The target was immunity protein 22 of a polymorphic toxin system from Bacillaceae.

Target sequence: MNTNELRVWAEMHNIEKETIDGFWYYIKSFEEEEGEPFFEGNIDKDKLELTLNGVGLFIDAWSKDSYFQFGFDYVISYLPVIYKGQNLGTYKMFFKLDGEIFDDTFSPF

Starting nanobody, numbered sequentially along the chain: QVQLVESGGALVQPGGSLRLSCAASGFTSSHQSMSWYRQAPGKEREWVAAIISYRSYSSYEDSVKGRFTISRDDARNTVYLQMNSLKPEDTAVYYCARRDHSDDIIIIYWGQGTQVTVSS

Predicted structure:
Amino acid sequence: MNTNELRVWAEMHNIEKETIDGFWYYIKSFEEEEGEPFFEGNIDKDKLELTLNGVGLFIDAWSKDSYFQFGFDYVISYLPVIYKGQNLGTYKMFFKLDGEIFDDTFSPF
Amino acid sequence: QVQLVESGGALVQPGGSLRLSCAASGFTSSHQSMSWYRQAPGKEREWVAAIISYRSYSSYEDSVKGRFTISRDDARNTVYLQMNSLKPEDTAVYYCARRDHSDDIIIIYWGQGTQVTVSS
């Protein structure tokens, strides 16, 4: 699959919308479970800048050693979370090639 | 210090049902996805199902769709795998797993596994 095909795939599966929606659910769920704000310093969530940075196609288990042994290739979307010019971290969403979501995570900067 | 403990594996006849449990402890955040893998004798470990930490989104390997259901009890920090209509090819050691996506390095934490045997 070339990058033009990946771009068409990402639009077909609404990757940007799913990723942005996923971020808001991730934050809400964290705050409900932990009873604490997700971000330090009482940030104003209305001022977060959320623009999809990139989409990556990954070959699973390049070697048969310990990393990424899902049994299928997948796509990762990358959503940097920007607040007043500061990168707070990156939200990532993981998709099977049929568009099904199977994982997500947030990596603080 | 981190620990995943599976339970519920048993010997069951074809067509039967089992419910597996995975209790997680020692993690700094309970907010990561949880998944089930299985490994049959002589085969590589394969992904079976996953549940995303903050939604009721669940995802399944094709051969178990419609028969297996993953669920989460956030109050108990426990993930379940309900296995219905069991077949001999479902015989495997079932592992609960949690992924840590730190610094673009993916680390998988594994439980010890629970044996499921489907046999007449």

All structures and binding outcomes described here were predictions, with no experimental measurements behind them.

The starting nanobody served as the first template, meaning the best design so far. Its first variant carried R to K at position 55, which lay against target Y25, and I to F at position 108, which grazed target S66. Against the template, the pair tied on predicted binding. K55 kept the Y25 contact and F108 reached target Q69 and F70, but hydrogen bonds to target E33 and E100 disappeared, perhaps cancelling any gain. Neither substitution was kept.

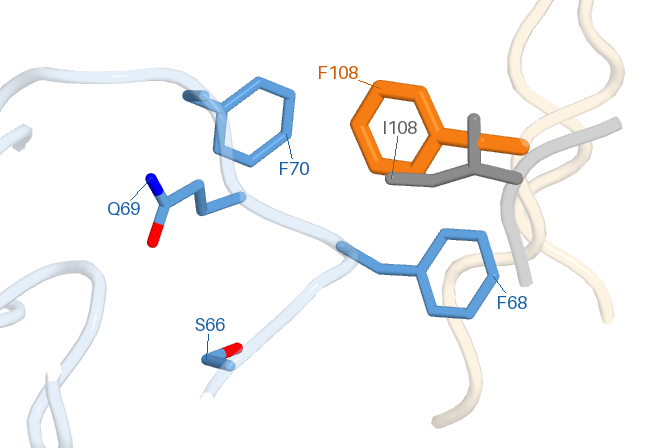
I to F at position 108 near target S66, Q69 and F70, with the old side chain gray, the new one orange and target residues blue. Only one of the repeated predictions is pictured each time, with dashes for its possible hydrogen bonds; the discussion ignores those that don't recur across predictions.

Next came S to F at position 30 and S to L at position 33, replacing CDR1 serines hydrogen-bonded to target E34 and D103, respectively. Placed in the template, the pair seemed unfavorable to modelled binding and was dropped. No reliable pose emerged, so crowding by the larger side chains remained a conjecture.

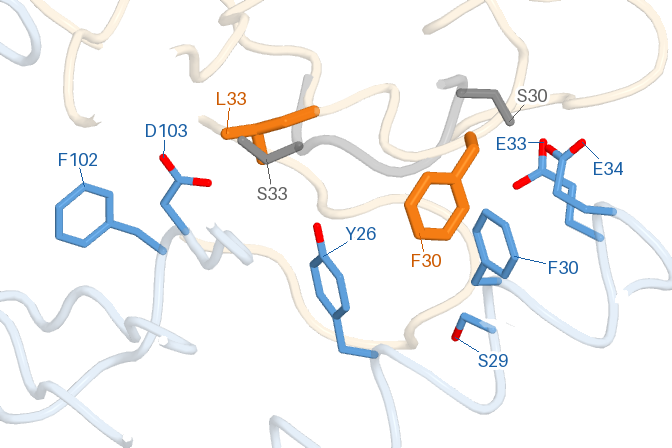
S to F at position 30 and S to L at position 33, with target E34 and D103.

The third variant combined Y to F at position 54, R to G at position 55 and I to K at position 107. The tyrosine had touched target G22 and Y25, the arginine Y25, and the isoleucine nothing consistently. This variant was expected to bind more tightly than the template, and replaced it. In a shifted pose, F54 lay against target Y26, S29, F30 and E33, K107 met target Y67, and framework Y37 hydrogen-bonded to the backbone of target F70. Losing the hydroxyl may have suited the ring to this aromatic helical patch, although no substitution was tested alone.

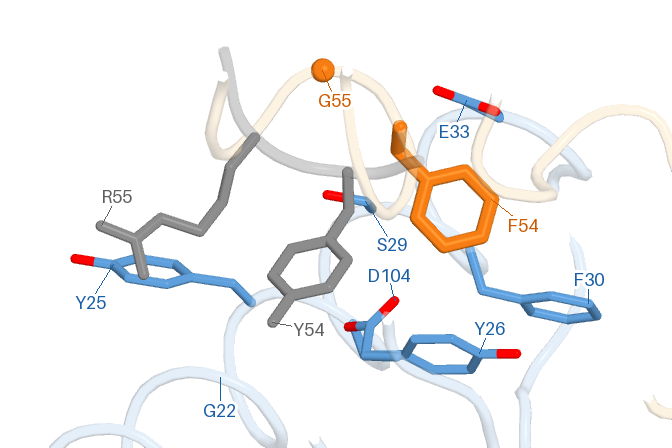
Y to F at position 54 and R to G at position 55, with target Y25, Y26 and F30.

S to G at position 56 and I to P at position 106 replaced a serine that brushed target Y25 and an isoleucine resting on target F68, F70 and F94. Together they produced tighter computed binding and entered the template. P106 made no lasting contact, but the G56 backbone hydrogen-bonded to target Y25, and binder R76 formed a salt bridge with target E33. Altered loop conformations may have outweighed the lost packing.

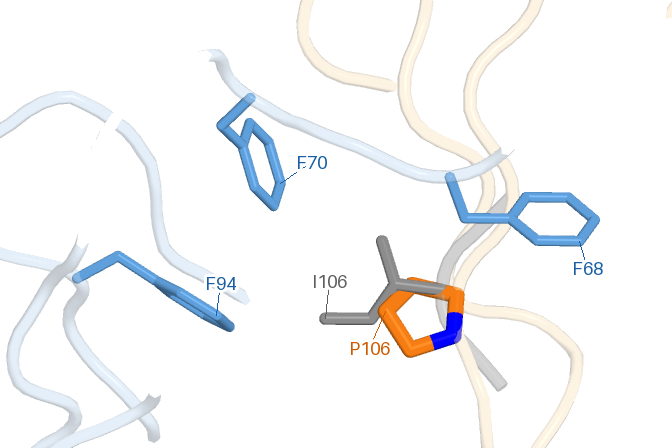
I to P at position 106, with target F68, F70 and F94.

S to A at position 33 removed a hydroxyl bonded to target D103, while I to L at position 52 reshaped a side chain lying across target F102, D103 and D104. The pair lost to the template on predicted binding. A33 still touched D103 and L52 added target I101, but binder R76 lost contacts with target E33. The local contacts offered no clear explanation.

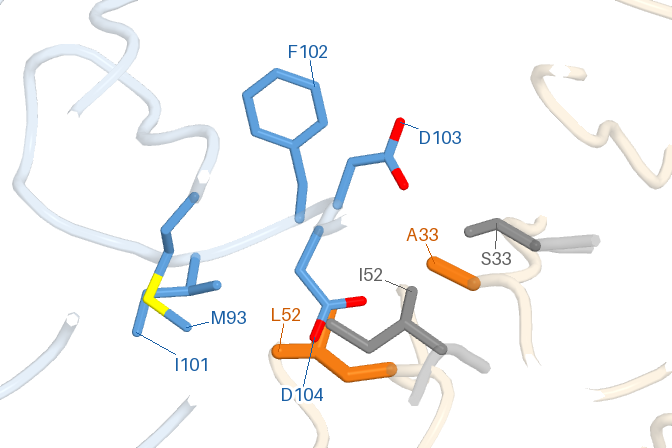
I to L at position 52 and S to A at position 33, with target I101 through D104.

Another variant took S to H at position 53 and I to Y at position 108. The serine had touched target Y26 and made two hydrogen bonds to D104; the isoleucine skimmed target Y67 through Q69. In the model, the combination appeared unfavorable to binding. The pose moved, Y108 met target F70, and H53 only grazed target E33. Losing the D104 bonds was a plausible cause.

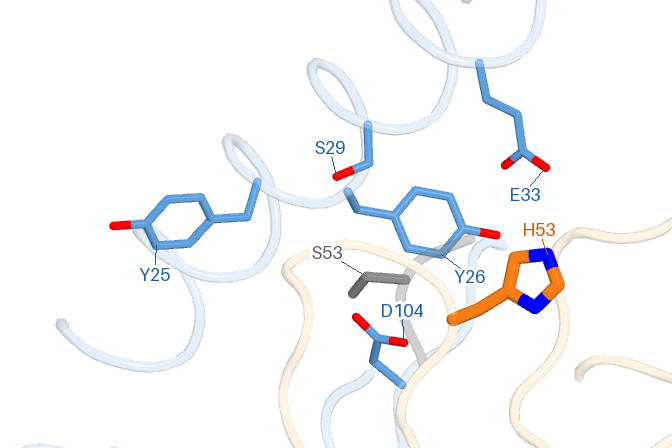
S to H at position 53, with target Y26, E33 and D104.

S to L at position 53, F to D at position 54 and R to E at position 99 came together. The serine had bonded to target D104, the phenylalanine covered target Y26, S29 and F30, and the arginine touched target F70 and paired with D103. The variant was predicted to bind less tightly than the template. L53 kept the backbone bond to D104 but lacked the hydroxyl, D54 hydrogen-bonded to the helix, and E99 approached the like-charged D103. Repulsion and lost aromatic packing could both have contributed.

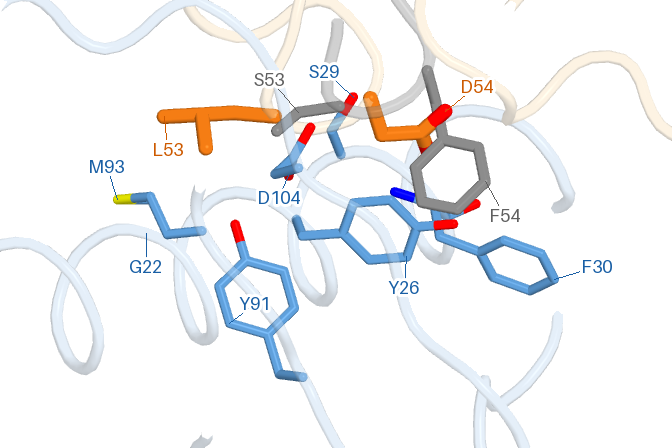
S to L at position 53 and F to D at position 54, with target Y26, F30 and D104.

I to L at position 52, over target F102 through D104, was then paired with I to L at position 108, at the fringe of target Y67 through Q69. Compared with the template, they produced looser predicted binding. L52 again added target I101, L108 met target Q69, and binder R76 lost its salt bridge. Two setbacks sharing L52 suggested that isoleucine's branching suited this strand better.

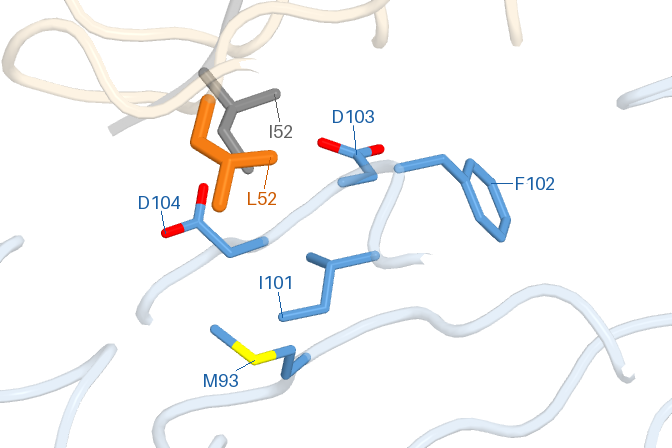
I to L at position 52, with target M93 and I101 through D104.

I to R at position 52 changed the same strand contact, alongside S to Q at position 59, where serine had touched target E100 and hydrogen-bonded to the backbone of I101. Against the template, the pair lost heavily on computed binding. No dependable pose was found. Both longer side chains may have been hard to accommodate against the strand.

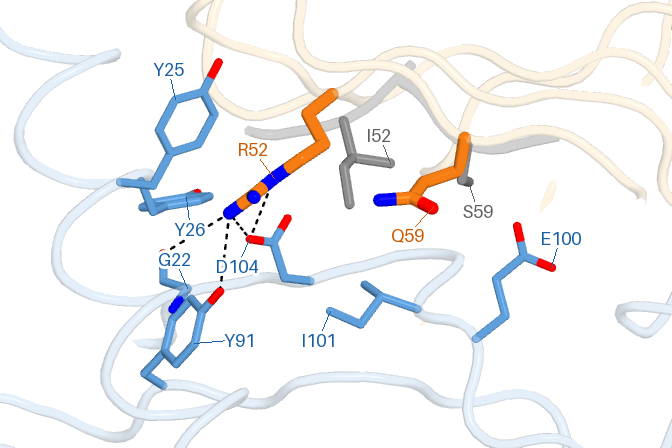
I to R at position 52 and S to Q at position 59, with target E100, I101 and D104.

F to Y at position 54 restored a hydroxyl to the ring on target Y26, S29 and F30. With it, H to D at position 101 replaced a histidine that touched target F94 and T105 and bonded to D103. These substitutions seemed unfavorable to predicted binding. The pose shifted, Y54 returned to target Y25, and D101 kept only a hydrogen bond to T105. The ring's departure from its patch and an acid placed near an acidic strand were both possible causes.

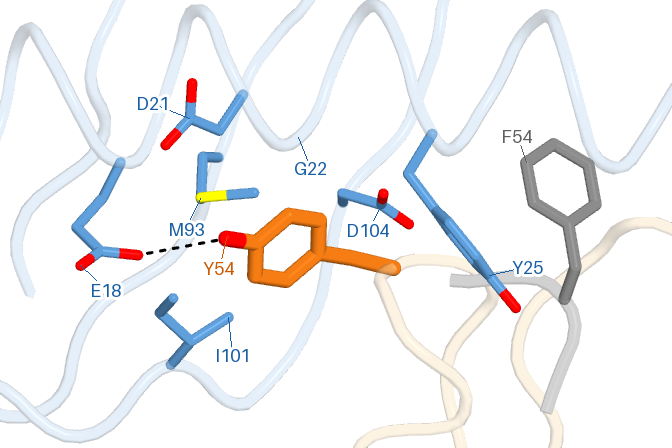
F to Y at position 54 near target G22 and Y25, with the old binder laid onto the new pose.

The next variant carried G to F at position 56, S to M at position 59 and R to M at position 99. The old residues had made polar links to target Y25, I101 and D103, respectively. It was expected to bind less tightly than the template. Each new side chain packed against the same partner without the polar link, suggesting that nonpolar contact failed to replace at least one of them.

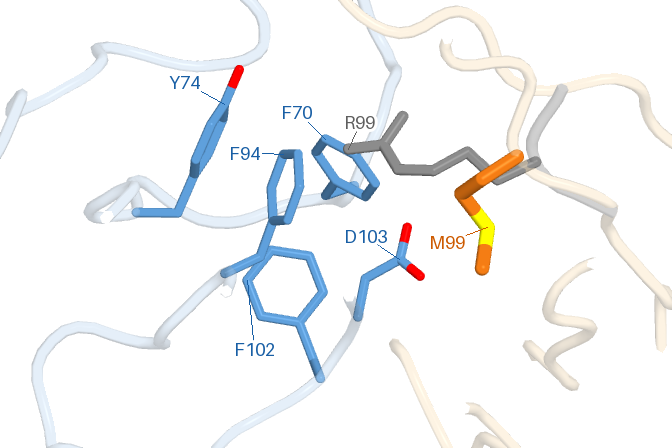
R to M at position 99, with target F70 and D103.

S to L at position 59 and R to K at position 99 again altered the serine bonded to target I101 and the arginine paired with target D103. They produced much looser modelled binding than the template. L59 lay on target I101 and F102 with no hydrogen bond, while K99 touched only target F70. Either loss might have mattered; conserving the positive charge was not enough.

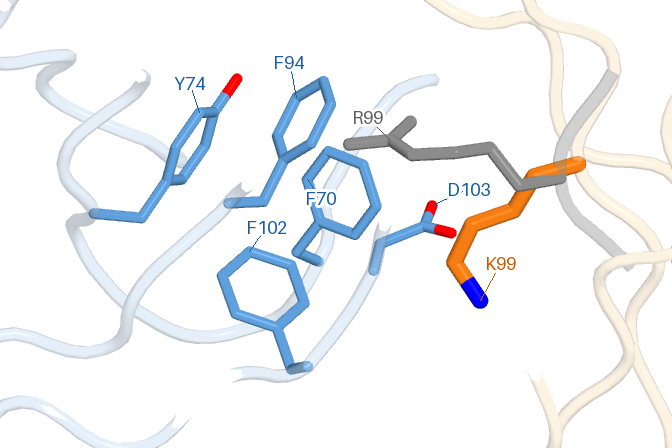
R to K at position 99, with target F70 and D103.

I to M at position 52, S to L at position 53 and H to N at position 101 changed three residues engaging the target strand from F102 to T105. The trio fell behind the template on predicted binding. In a shifted pose, N101 preserved the histidine's contacts and M52 stayed on the strand, but L53 had no stable partner. Lost bonding to target D104 was again a reasonable suspect.

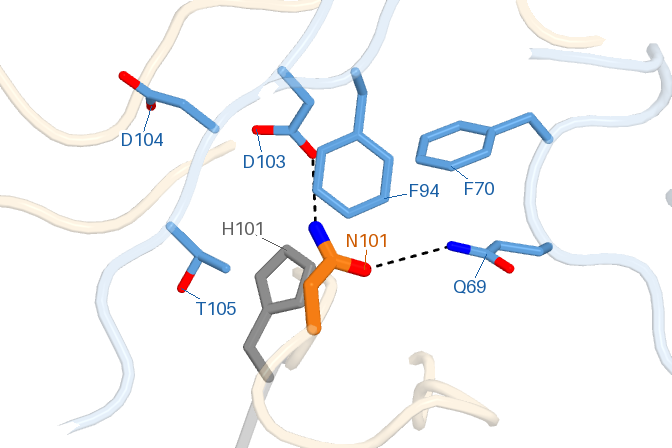
H to N at position 101, with target F94, D103 and T105.

G to W at position 56, Y to M at position 57 and K to Y at position 107 followed. The glycine had bonded to target Y25, the tyrosine touched target Y25 and I101, and the lysine touched target F68. The set appeared inconsequential for computed binding and was not kept. W56 reached target G22, Y25 and M93 and bonded to D104, M57 retained I101, and Y107 added target Y67. These gains may have been offset by binder R76 releasing target E33.

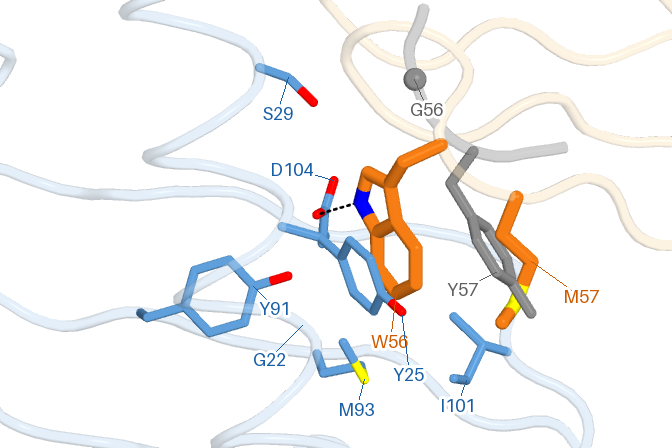
G to W at position 56 and Y to M at position 57, with target Y25, M93, I101 and D104.

R to Y at position 99 and I to Y at position 108 replaced the arginine on target F70 and D103 and the isoleucine skimming target Y67 through Q69. The variant was predicted to bind far less tightly than the template. Y99 touched target F68 and F70 but left D103, Y108 bonded to the backbone of target Q69, and binder G56 lost its hydrogen bond. The two bulky rings may have disturbed the wider fit.

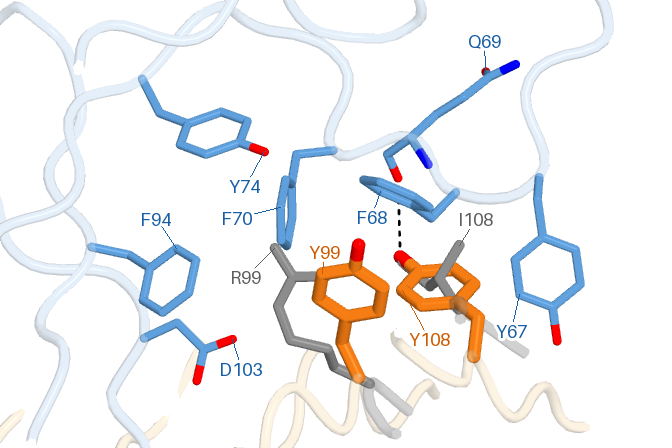
R to Y at position 99 and I to Y at position 108, with target F68, Q69, F70 and D103.

I to H at position 52 and F to L at position 54 altered the contacts with target F102 through D104 and with target Y26, S29 and F30. Relative to the template, they gave much looser predicted binding. Without a trustworthy pose, disrupted hydrophobic packing in CDR2 could only be suspected.

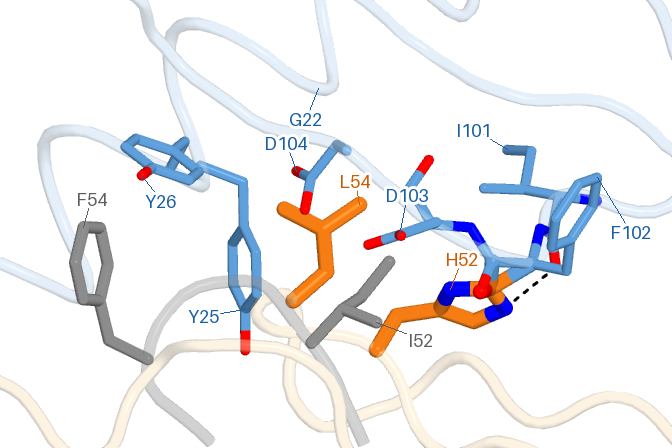
I to H at position 52 and F to L at position 54, with target Y26 and F102 through D104.

S to Y at position 30, now only brushing target E34, accompanied R to I at position 99, on target F70 and D103. The pair tied with the template on modelled binding and was set aside. Y30 found no steady partner, while I99 packed against both F70 and D103. The salt bridge thus appeared dispensable, directing suspicion toward position 59 in the earlier variants that changed both 59 and 99.

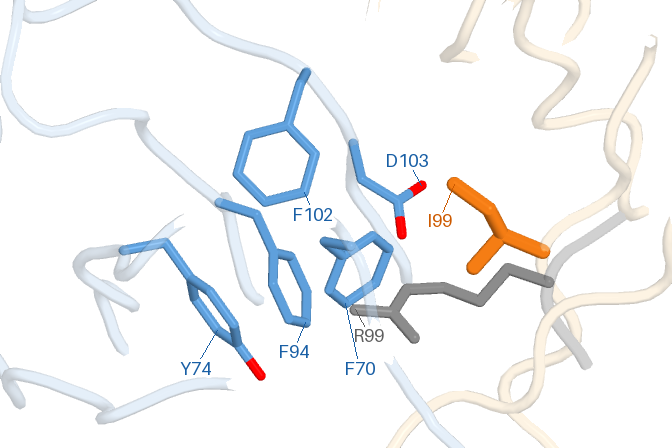
R to I at position 99, with target F70 and D103.

S to A at position 33 returned with Y to S at position 57. The old serine had bonded to target D103, and the tyrosine had rested on target Y25 and I101. In the template, this pair seemed favorable to predicted binding, and both were adopted. A33 packed against D103, S57 retained I101, binder H31 bonded to target E33, and the backbone bond to Y25 passed from binder G56 to F54. Removing the ring may have let CDR2 settle differently, though neither substitution was isolated.

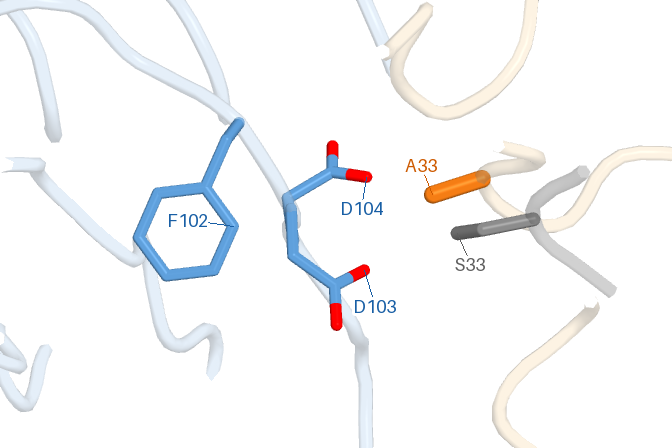
S to A at position 33, with target F102, D103 and D104.

S to R at position 57 and S to A at position 59 replaced one serine touching target I101 and another bonded to its backbone. The variant was expected to bind far less tightly than the new template. R57 gained a salt bridge to target E18, but A59 merely touched target E100, and binder F54 lost its backbone bond. The new charge pair apparently could not compensate for the lost hydrogen bonds.

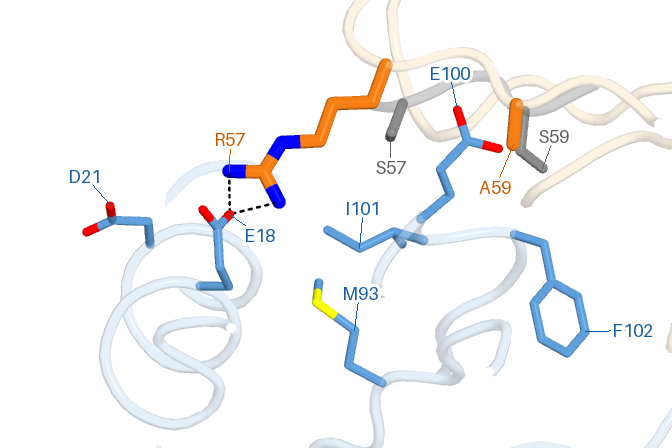
S to A at position 59 and S to R at position 57, with target E18, E100 and I101.

The best design carried A33, F54, G55, G56, S57, P106 and K107. Its predicted binding was far better than that of the starting nanobody, with moderate confidence in the modelled interface.

Final sequence: QVQLVESGGALVQPGGSLRLSCAASGFTSSHQAMSWYRQAPGKEREWVAAIISFGGSSSYEDSVKGRFTISRDDARNTVYLQMNSLKPEDTAVYYCARRDHSDDIPKIYWGQGTQVTVSS

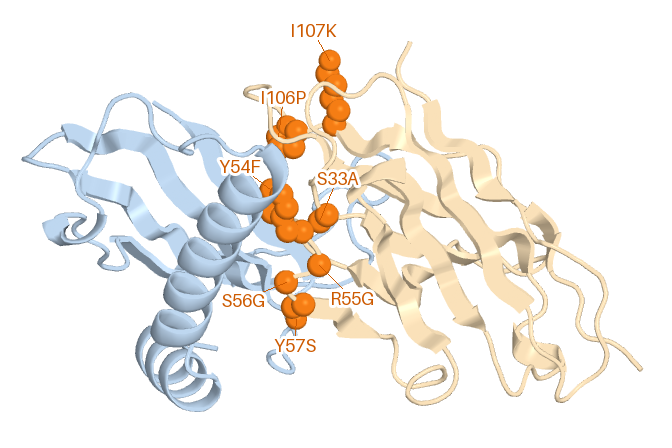
The whole final complex, with the target pale blue, the binder pale orange and side chains that differ from the start as orange spheres.

The predictions favored a binder whose CDR2 bridged the target's aromatic helix and its acidic stretch from E100 to D104. That meant isoleucine at position 52 across the strand, phenylalanine at 54 against target Y26, S29 and F30, and small hydroxyl-bearing serines at 53 and 59, bonded to target D104 and the I101 backbone. Every variant replacing one of these four fared worse, although each carried other substitutions too. Binder H101 on target F94, D103 and T105, and framework Y37 and W47 on target F70 and F72, extended the interface.

Small residues at binder positions 33 and 55 through 57 accompanied the predicted gains, though tryptophan at 56 with methionine at 57 was tolerated. Position 99 accepted arginine or isoleucine against target F70. The predictions disfavored combinations that enlarged the serines at 53 or 59, removed the hydroxyl at 59, reshaped the side chains at 52 or 54, or brought acidic residues toward target D103.